# Shaping a nanobody interface against a peptidase S9A N-terminal domain-containing protein

The target is a peptidase S9A N-terminal domain-containing protein from unclassified Acidobacteriota, possibly just one domain of it: MIFECPNDCSERKLWIEDNPSHKRRLVKEYERSLSISWAPDSRLFFVNDASGSTETLCYIYDAATLKETDLALLIAAGDPESTEFLNVGHSYLNAKRWINSHELFVVLSGHTDEPPLRGFTLRYRVNLNGHVQKLSQHSEEEAQ

The starting binder is a 112-residue nanobody: EVQLVESGGGLVQAGGSLRLSCVASGITDKNNLLAWYRQPPGNERDWVATILEDITNYADSVKGRFTVSRDNAKNTLYLQMNSLEPEDTATYYCWDYRNRIWGQGTLVTVSS

A model of the two together, with the target as the first chain:
Amino acid sequence: MIFECPNDCSERKLWIEDNPSHKRRLVKEYERSLSISWAPDSRLFFVNDASGSTETLCYIYDAATLKETDLALLIAAGDPESTEFLNVGHSYLNAKRWINSHELFVVLSGHTDEPPLRGFTLRYRVNLNGHVQKLSQHSEEEAQ
Amino acid sequence: EVQLVESGGGLVQAGGSLRLSCVASGITDKNNLLAWYRQPPGNERDWVATILEDITNYADSVKGRFTVSRDNAKNTLYLQMNSLEPEDTATYYCWDYRNRIWGQGTLVTVSS
């Protein structure tokens, strides 16, 4: 079971509780908000961390070991062109859903750093073995 | 500050082999993405290979001929190039994703 520290906590912390021992392990601390989803087989879960107003980061956790995989690094390893979009000052990486227990649908969105600001949206099917398939890429100029 | 230095380039005949090295002069995170790129004369840099932990990926033009690897104890990235062809002629660069830095490059010339 994954849970945040509700009501009585002064700090934002994400925990996992093991059954049947009820032993708790700290997954991460966060500043703003998280979105979380379990893989269908309950072995992995992803965390989208809206860590600042200018970025969202995504991590994949193994529930047994708490090994963390940085989704940005995985995408850059499989689609090197993604690097120019991952490195702008307004970059939002979100896992949207599990396709199956080892693949994710992922959206990378944001905009360029300098005027004229150009928005981007890239959509991926990501296999956690390292295979990355770009499904679409869309760009538009934002109004000044 | 991390600096990257490539070596191992040179002149080789088609069908030959070379091994390139890229030595990092600072602390590198083992969970960092490292890559090889190449720039053919008069052209833009093209991606060659990436390594992230045990995950490797290759450009289609080099699959089966090139192998990327790393030795974390030596802070060194390698590119083993086999069955070289004249179109592999380029300056080869290593790239560090986390630090956003390039090496100086090492020239590989493949003669027919």
């Amino acid at each position: 079971m994954i849970f945040e520290c509700p009501n009585d906590c002064s700090e934002r912390k994400l925990w996992i509780e093991d059954n049947p021992s009820h032993k708790r392990r700290l997954v991460k601390e966060y500043e703003r908000s998280l979105s979380i989803s379990w893989a269908p087989d309950s072995r992995l879960f992803f965390v989208n961390d809206a860590s600042g107003s200018t970025e969202t980061l995504c991590y994949i956790y193994d529930a047994a070991t708490l090994k963390e995989t940085d989704l940005a690094l995985l995408i850059a390893a499989g689609d090197p062109e993604s690097t120019e979009f991952l490195n702008v000052g307004h970059s939002y990486l979100n896992a949207k859903r599990w396709i199956n227990s080892h693949e994710l649908f992922v959206v990378l969105s944001g905009h360029t750093d300098e005027p004229p600001l150009r928005g981007f949206t890239l959509r991926y099917r990501v296999n956690l073995n390292g295979h990355v398939q770009k499904l679409s890429q869309h760009s538009e100029e934002e109004a000044q | 500050e991390v600096q990257l230095v490539e070596s191992g380039g040179g002149l080789v005949q088609a069908g030959g082999s070379l091994r390139l090295s890229c030595v990092a002069s600072g602390i590198t995170d083992k969970n960092n993405l490292l890559a090889w790129y190449r720039q053919p004369p008069g052209n833009e840099r093209d991606w060659v290979a990436t390594i992230l932990e045990d995950i490797t990926n290759y450009a289609d033009s080099v699959k089966g001929r090139f192998t990327v690897s790393r030795d974390n104890a030596k802070n060194t990235l390698y590119l083993q190039m086999n069955s070289l062809e004249p179109e592999d002629t380029a300056t080869y660069y290593c790239w560090d994703y986390r630090n956003r830095i390039w090496g100086q490059g090492t020239l590989v010339t493949v003669s027919s």

The site centres on a helical stretch of the target, including L73, L74, A76, A77, P80, T83 and N87. Beside this largely nonpolar surface lie a polar strand, K67 to D70, and N129 and G130. The binder approaches with all three CDR loops and framework residue W47. Numbering is sequential along each chain and follows no antibody scheme.

Nothing here is measured: structures and outcomes alike are computed predictions. Each trial makes substitutions in the best binder so far, the incumbent, and is compared with it.

## Trial 1: I55D, N57D and R100K

In CDR2, I55 rests against target N129 and G130, while N57 hydrogen-bonds to the backbone of target A77. In CDR3, R100 hydrogen-bonds to target N87. Once these substitutions are made, the binder is predicted to bind far more loosely, and the starting design stays.

No reliable bound arrangement emerges. Placing aspartates against an uncharged surface may be costly, but the individual effects cannot be separated.

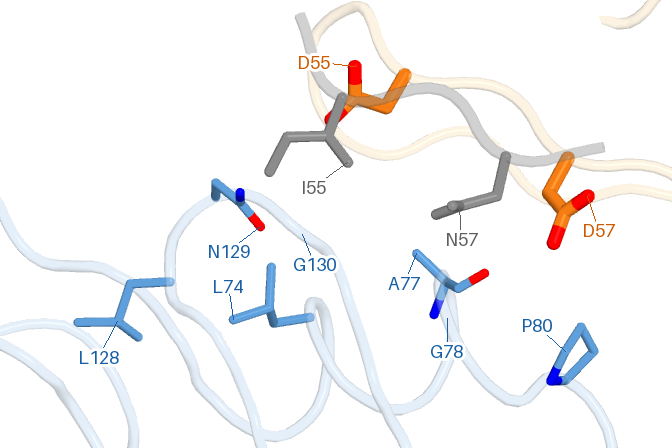
I55D and N57D near target A77, N129 and G130, with old side chains gray, new ones orange and target residues blue. In every panel, a dashed line is a polar contact in that particular model; the text follows the consensus of the predictions, so the two can differ.

## Trial 2: L33D, I55L and Y97M

L33 in CDR1 lies against target L73, A76 and A77, and Y97 in CDR3 against target L73, A76 and T83. Binder I55 meets target N129 and G130. These substitutions, applied together, yield a much looser predicted binder and are dropped.

The variant cannot be placed with confidence. L33D is a plausible culprit, since burying a carboxylate strips away its water, though it is not tested alone.

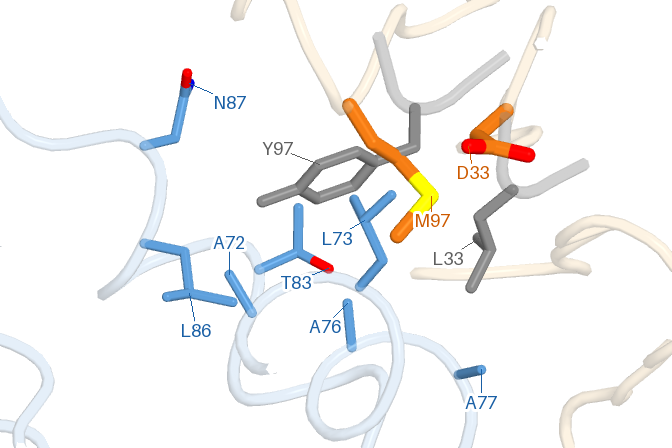
Y97M and L33D beside target L73, A76, A77 and T83.

## Trial 3: E53Q

E53 in CDR2 forms a salt bridge with target K67. For the binder carrying E53Q, the computed association is strongly disfavored relative to the incumbent, so glutamate stays.

The new contacts are uncertain. Glutamine keeps the size of glutamate without its charge, suggesting that this version of the binder depends on the attraction to target K67.

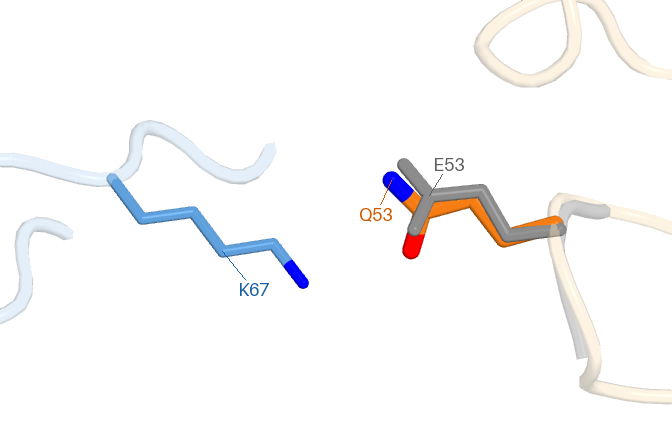
E53Q overlaid on the incumbent's pose, with target K67.

## Trial 4: L52I

L52 in CDR2 nestles against target L73, L74 and A77. When L52I is modelled, the complex is greatly destabilized, and leucine is kept.

There is no dependable structure to inspect. Isoleucine is similarly hydrophobic but branches closer to the backbone, so shape probably matters here.

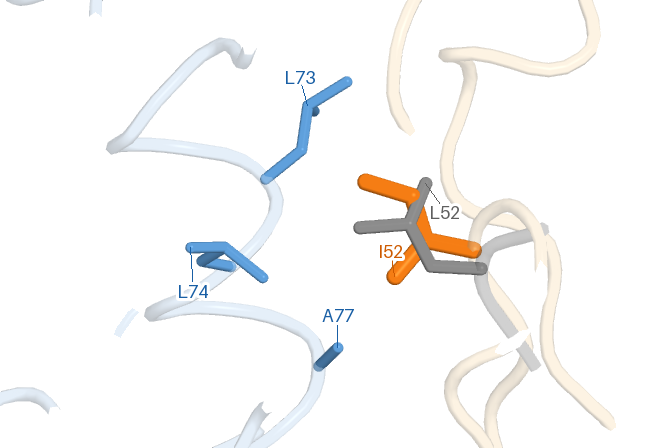
L52I facing target L73, L74 and A77.

## Trial 5: N57L

Binder N57 hydrogen-bonds to the backbone of target A77. The N57L variant, modelled in complex with the target, is a far weaker binder and is set aside.

Its placement is unresolved. Leucine is close to asparagine in size, but its side chain cannot hydrogen-bond, which likely leaves the target backbone without a partner.

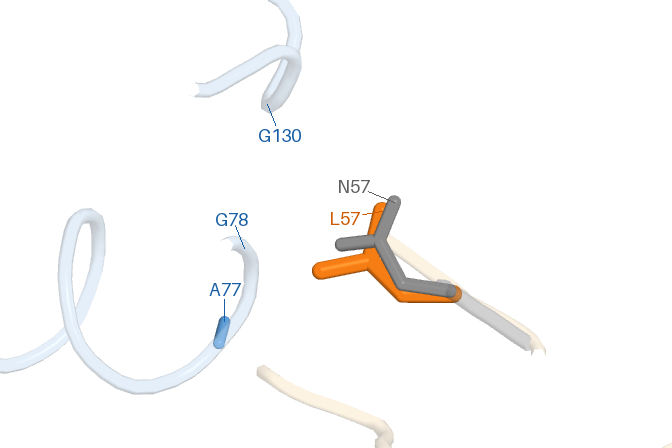
N57L overlaid on the incumbent's pose, near target A77, G78 and G130.

## Trial 6: L52R

Binder L52 covers the nonpolar patch of target L73, L74 and A77. Once L52R is introduced, the binder is expected to hold the target much more loosely, and the incumbent stands.

No convincing complex forms in the prediction. The charged end of arginine is presumably a poor match for leucine and alanine.

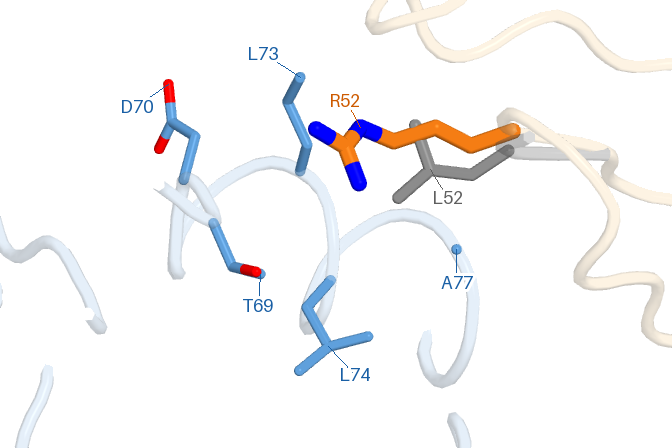
L52R overlaid on the incumbent's pose, near target D70, L73, L74 and A77.

## Trial 7: L52W, E53D and T56I

In CDR2, L52 touches target L73, L74 and A77, E53 pairs with target K67, and T56 has no lasting contact. These substitutions, applied to this binder, yield far looser predicted binding, and none is kept.

The binding geometry is uncertain. Tryptophan may be too bulky, or aspartate too short to reach the lysine, but the trial cannot distinguish these possibilities.

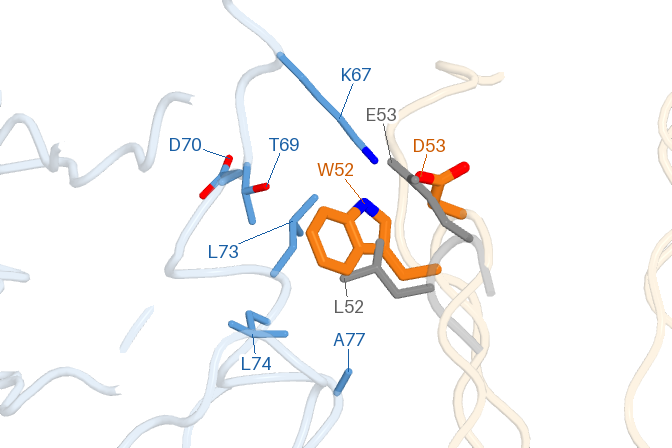
L52W and E53D beside target K67, L73, L74 and A77.

## Trial 8: R100L

R100 in CDR3 lies against target N87 and hydrogen-bonds to it. For the binder carrying R100L, the predicted association is favored over the incumbent, which it replaces.

Binder L100 only grazes target N87, and binder L33 loses contact with target L73. These contacts do not explain the gain, but they show that a modelled hydrogen bond can be dispensable.

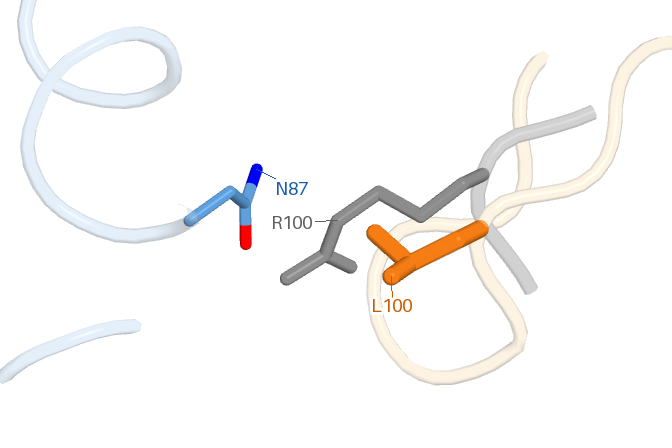
R100L next to target N87.

## Trial 9: D54V

D54 sits in CDR2 without a persistent target contact. When D54V is modelled, the complex is destabilized, so aspartate stays.

Valine has no regular partner either, so contacts offer no explanation. Aspartate may help the loop adopt the shape that positions its neighbours.

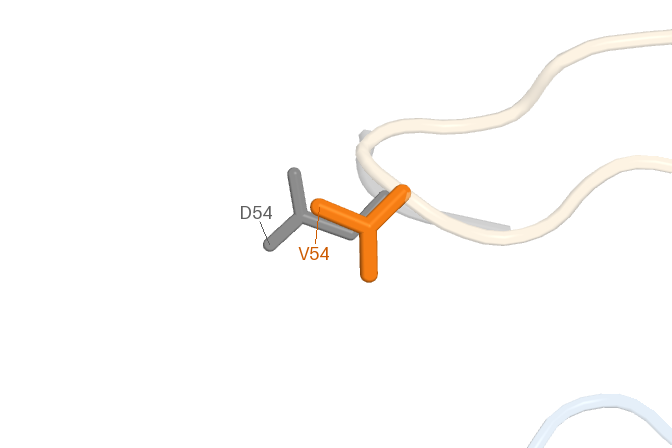
D54V, with no target residue close enough to be drawn.

## Trial 10: T50P

T50 in CDR2 touches target A77 and hydrogen-bonds to its backbone. The T50P variant, modelled with the target, is a stronger binder and becomes the incumbent.

Proline gives up that hydrogen bond but fits against target A77 and P80. Binder N57 gains a hydrogen bond to the backbone of target G78, while binder L52 loses contact with target A77. The compact, rigid ring probably suits this nonpolar surface and may help position binder N57.

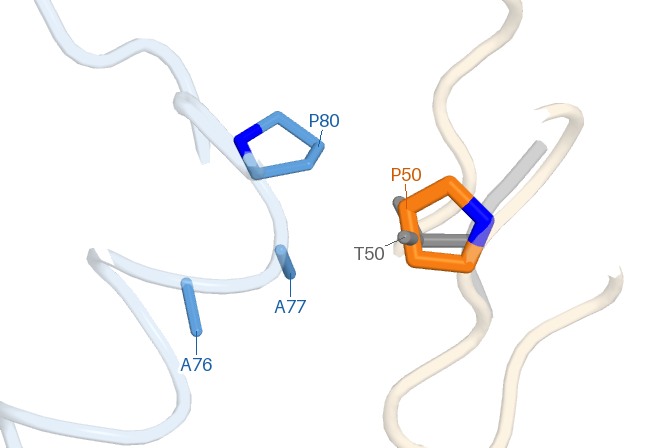
T50P beside target A76, A77 and P80.

## Trial 11: N32Q, L52P and Y97R

N32 in CDR1 brushes target L73. Binder L52 contacts target L73 and L74, and binder Y97 contacts target L73, A76 and T83. Once these substitutions are in place, predicted binding is far looser, and the incumbent remains.

The variant finds no well-defined position. Losing large side chains around target L73 is a likely cause, and this proline might also distort CDR2.

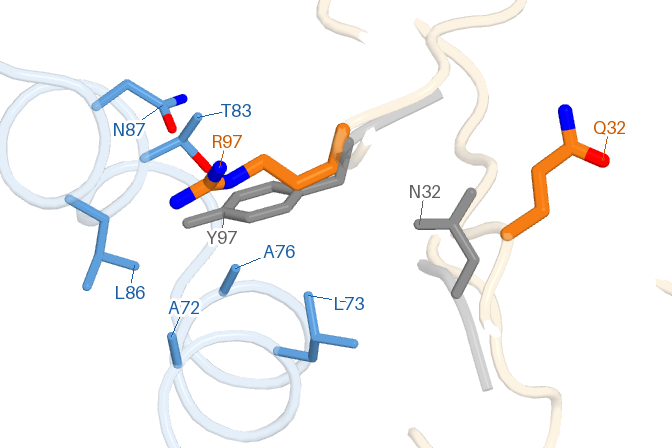
Y97R and N32Q overlaid on the incumbent's pose, near target L73, A76 and T83.

## Trial 12: L52Y

Binder L52 rests on target L73 and L74. L52Y, applied to this binder, yields predicted binding about equivalent to the incumbent's, and is not carried forward.

Tyrosine preserves those contacts and hydrogen-bonds to the backbone of target D70. Binder L33 regains target L73, and binder I55 reaches target L74. The ring apparently stands in for leucine, though the added contacts bring no clear advantage.

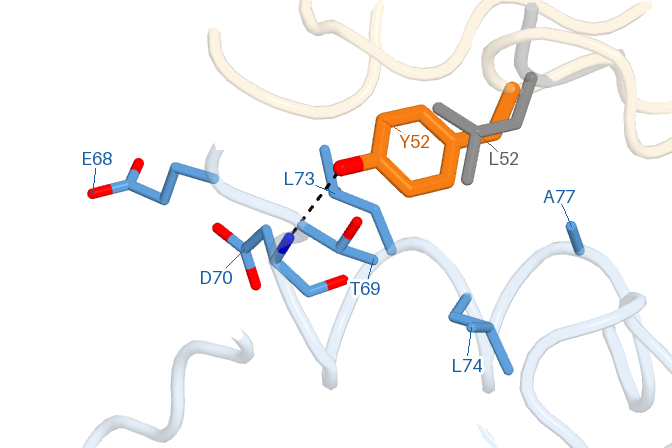
L52Y near target D70, L73 and L74.

## Trial 13: N31D, L52Y and E53Q

N31 in CDR1 lightly touches target L73, binder L52 lies on target L73 and L74, and binder E53 forms its salt bridge with target K67. For the binder carrying all three substitutions, the computed association is favored over the incumbent, and all are carried forward.

Binder Y52, L33 and I55 repeat the contacts of trial 12. Binder Q53 trades the salt bridge for hydrogen bonds to target T69 and the backbone of target E68. Binder D31 sits near target E68, a pairing of like charges that offers no obvious benefit.

E53Q alone is very damaging in trial 3, and L52Y alone is neutral, so context seems to matter. Tyrosine may position the glutamine along the target strand, but N31D or the substitutions adopted earlier could also contribute.

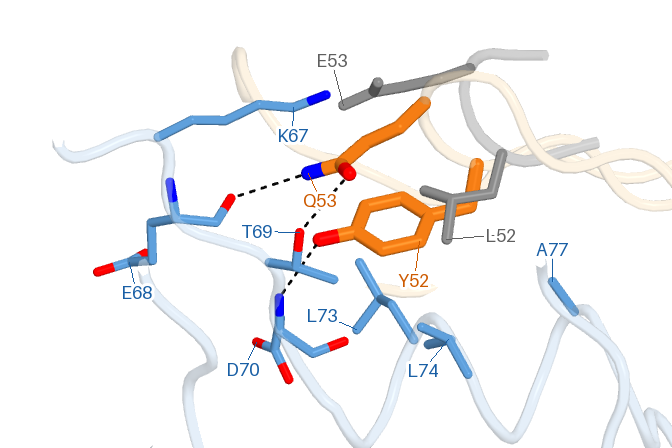
L52Y and E53Q alongside target K67, E68, T69, D70 and L73.

## Trial 14: N57D

Binder N57 now hydrogen-bonds to the backbone of target A77 and G78. When N57D is modelled, the complex is severely destabilized, and asparagine is retained.

Aspartate scarcely reaches target A77. Binder P50 also loses target P80, and binder Y97 loses the packing and hydrogen bond it has with target N87 in the incumbent. Like leucine in trial 5, aspartate lacks a side-chain donor, which suggests that the target's backbone carbonyls need the amide NH2.

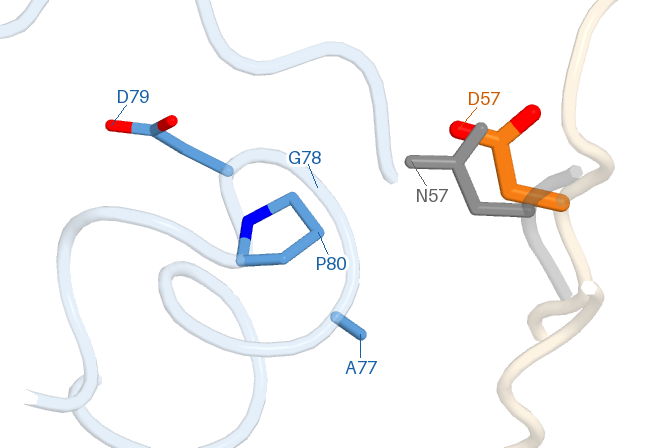
N57D beside target A77, G78, D79 and P80.

## Trial 15: N32Y, P50L and Y52N

Binder N32 skims target L73, and binder P50 meets target A77 and P80. Binder Y52 covers target L73 and L74 and bonds to the backbone of target D70. This variant, modelled with the target, is a much weaker binder and is discarded.

Its contacts cannot be assigned reliably. Asparagine may be too small and polar to replace tyrosine, and leucine may crowd the space that proline fills.

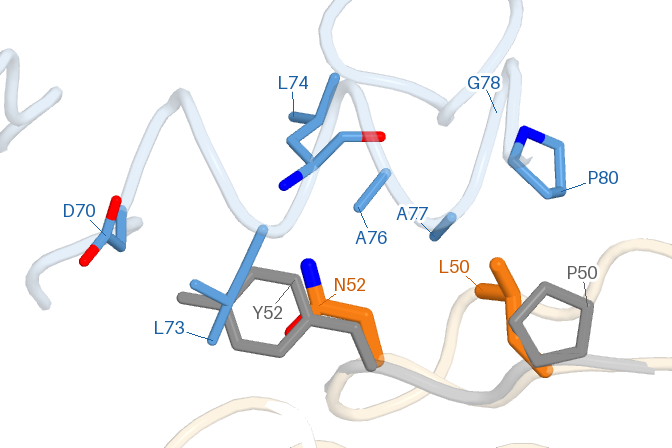
Y52N and P50L overlaid on the incumbent's pose, near target D70, L73, L74, A77 and P80.

## Trial 16: L33I, I55N and Y97W

Binder L33 touches target L73, A76 and A77, and binder I55 touches target L74, N129 and G130. Binder Y97 spans target L73, A76, T83 and N87, hydrogen-bonding to the last. Once these substitutions are made, the binder is predicted to bind far more loosely, and the incumbent holds.

No trustworthy arrangement results. Altered branching, lost hydrophobic surface and a larger ring without a hydroxyl could each be responsible.

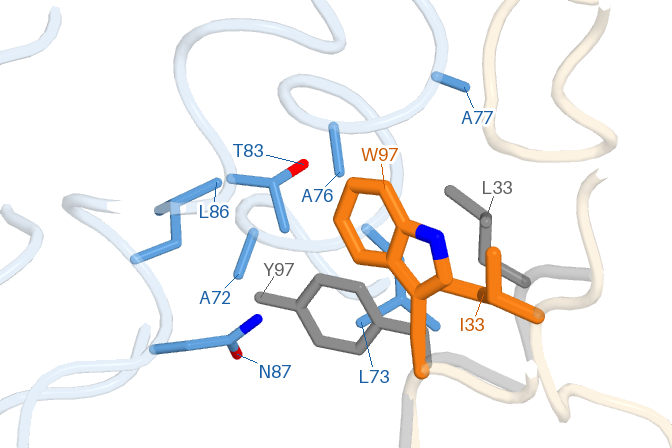
Y97W and L33I overlaid on the incumbent's pose, near target L73, A76, T83 and N87.

## Trial 17: Y52G

Binder Y52 lies across target L73 and L74 and hydrogen-bonds to the backbone of target D70. Y52G, applied to this binder, yields much looser predicted binding, so tyrosine stays.

The prediction settles on no clear complex. Glycine removes the side chain entirely, probably uncovering the target's leucines and making CDR2 more flexible.

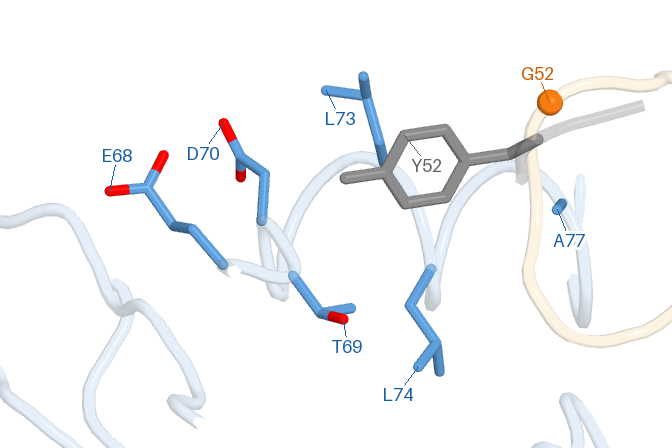
Y52G overlaid on the incumbent's pose, near target D70, L73 and L74.

## What this target wants from a binder

The best design comes from trial 13 and carries N31D, T50P, L52Y, E53Q and R100L: EVQLVESGGGLVQAGGSLRLSCVASGITDKDNLLAWYRQPPGNERDWVAPIYQDITNYADSVKGRFTVSRDNAKNTLYLQMNSLEPEDTATYYCWDYRNLIWGQGTLVTVSS

It is predicted to bind far better than the starting design, with a confidently modelled interface.

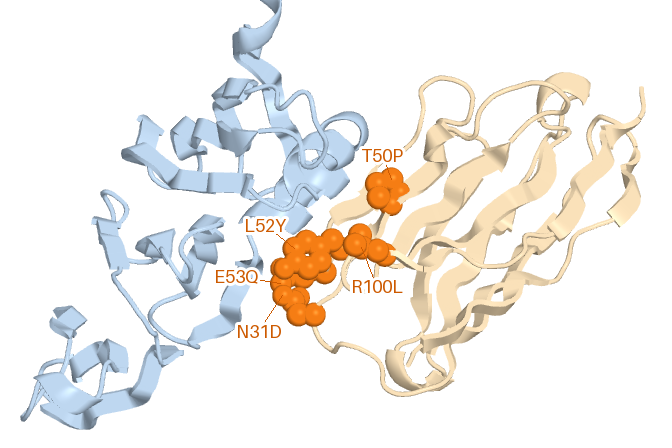
The whole final complex, with the target pale blue, the binder pale orange and side chains that differ from the start as orange spheres.

The predictions favor closely fitted nonpolar cover for the target's helical surface, supplied by binder L33, W47, P50, Y52, I55 and Y97. Proline is preferred to threonine at binder position 50, and leucine or tyrosine suits position 52. The case for L33, I55 and Y97 is less direct because they change only in combinations, and W47 is untested.

Around this core, the predictions favor specific polar partners. Binder position 57 calls for asparagine, apparently as a donor to the backbone of target A77 and G78. Binder position 53 engages the target strand, as glutamate with K67 or, in the final combination, as glutamine with E68 and T69. Binder R98, never varied, forms a salt bridge with target D70 in the final model. At the binder's periphery, leucine is preferred to arginine at 100, and aspartate to valine at 54.

The changes to avoid, by these predictions, are isoleucine, arginine or glycine at binder position 52, loss of the amide at 57, and probably any new charge buried against the target's nonpolar patch.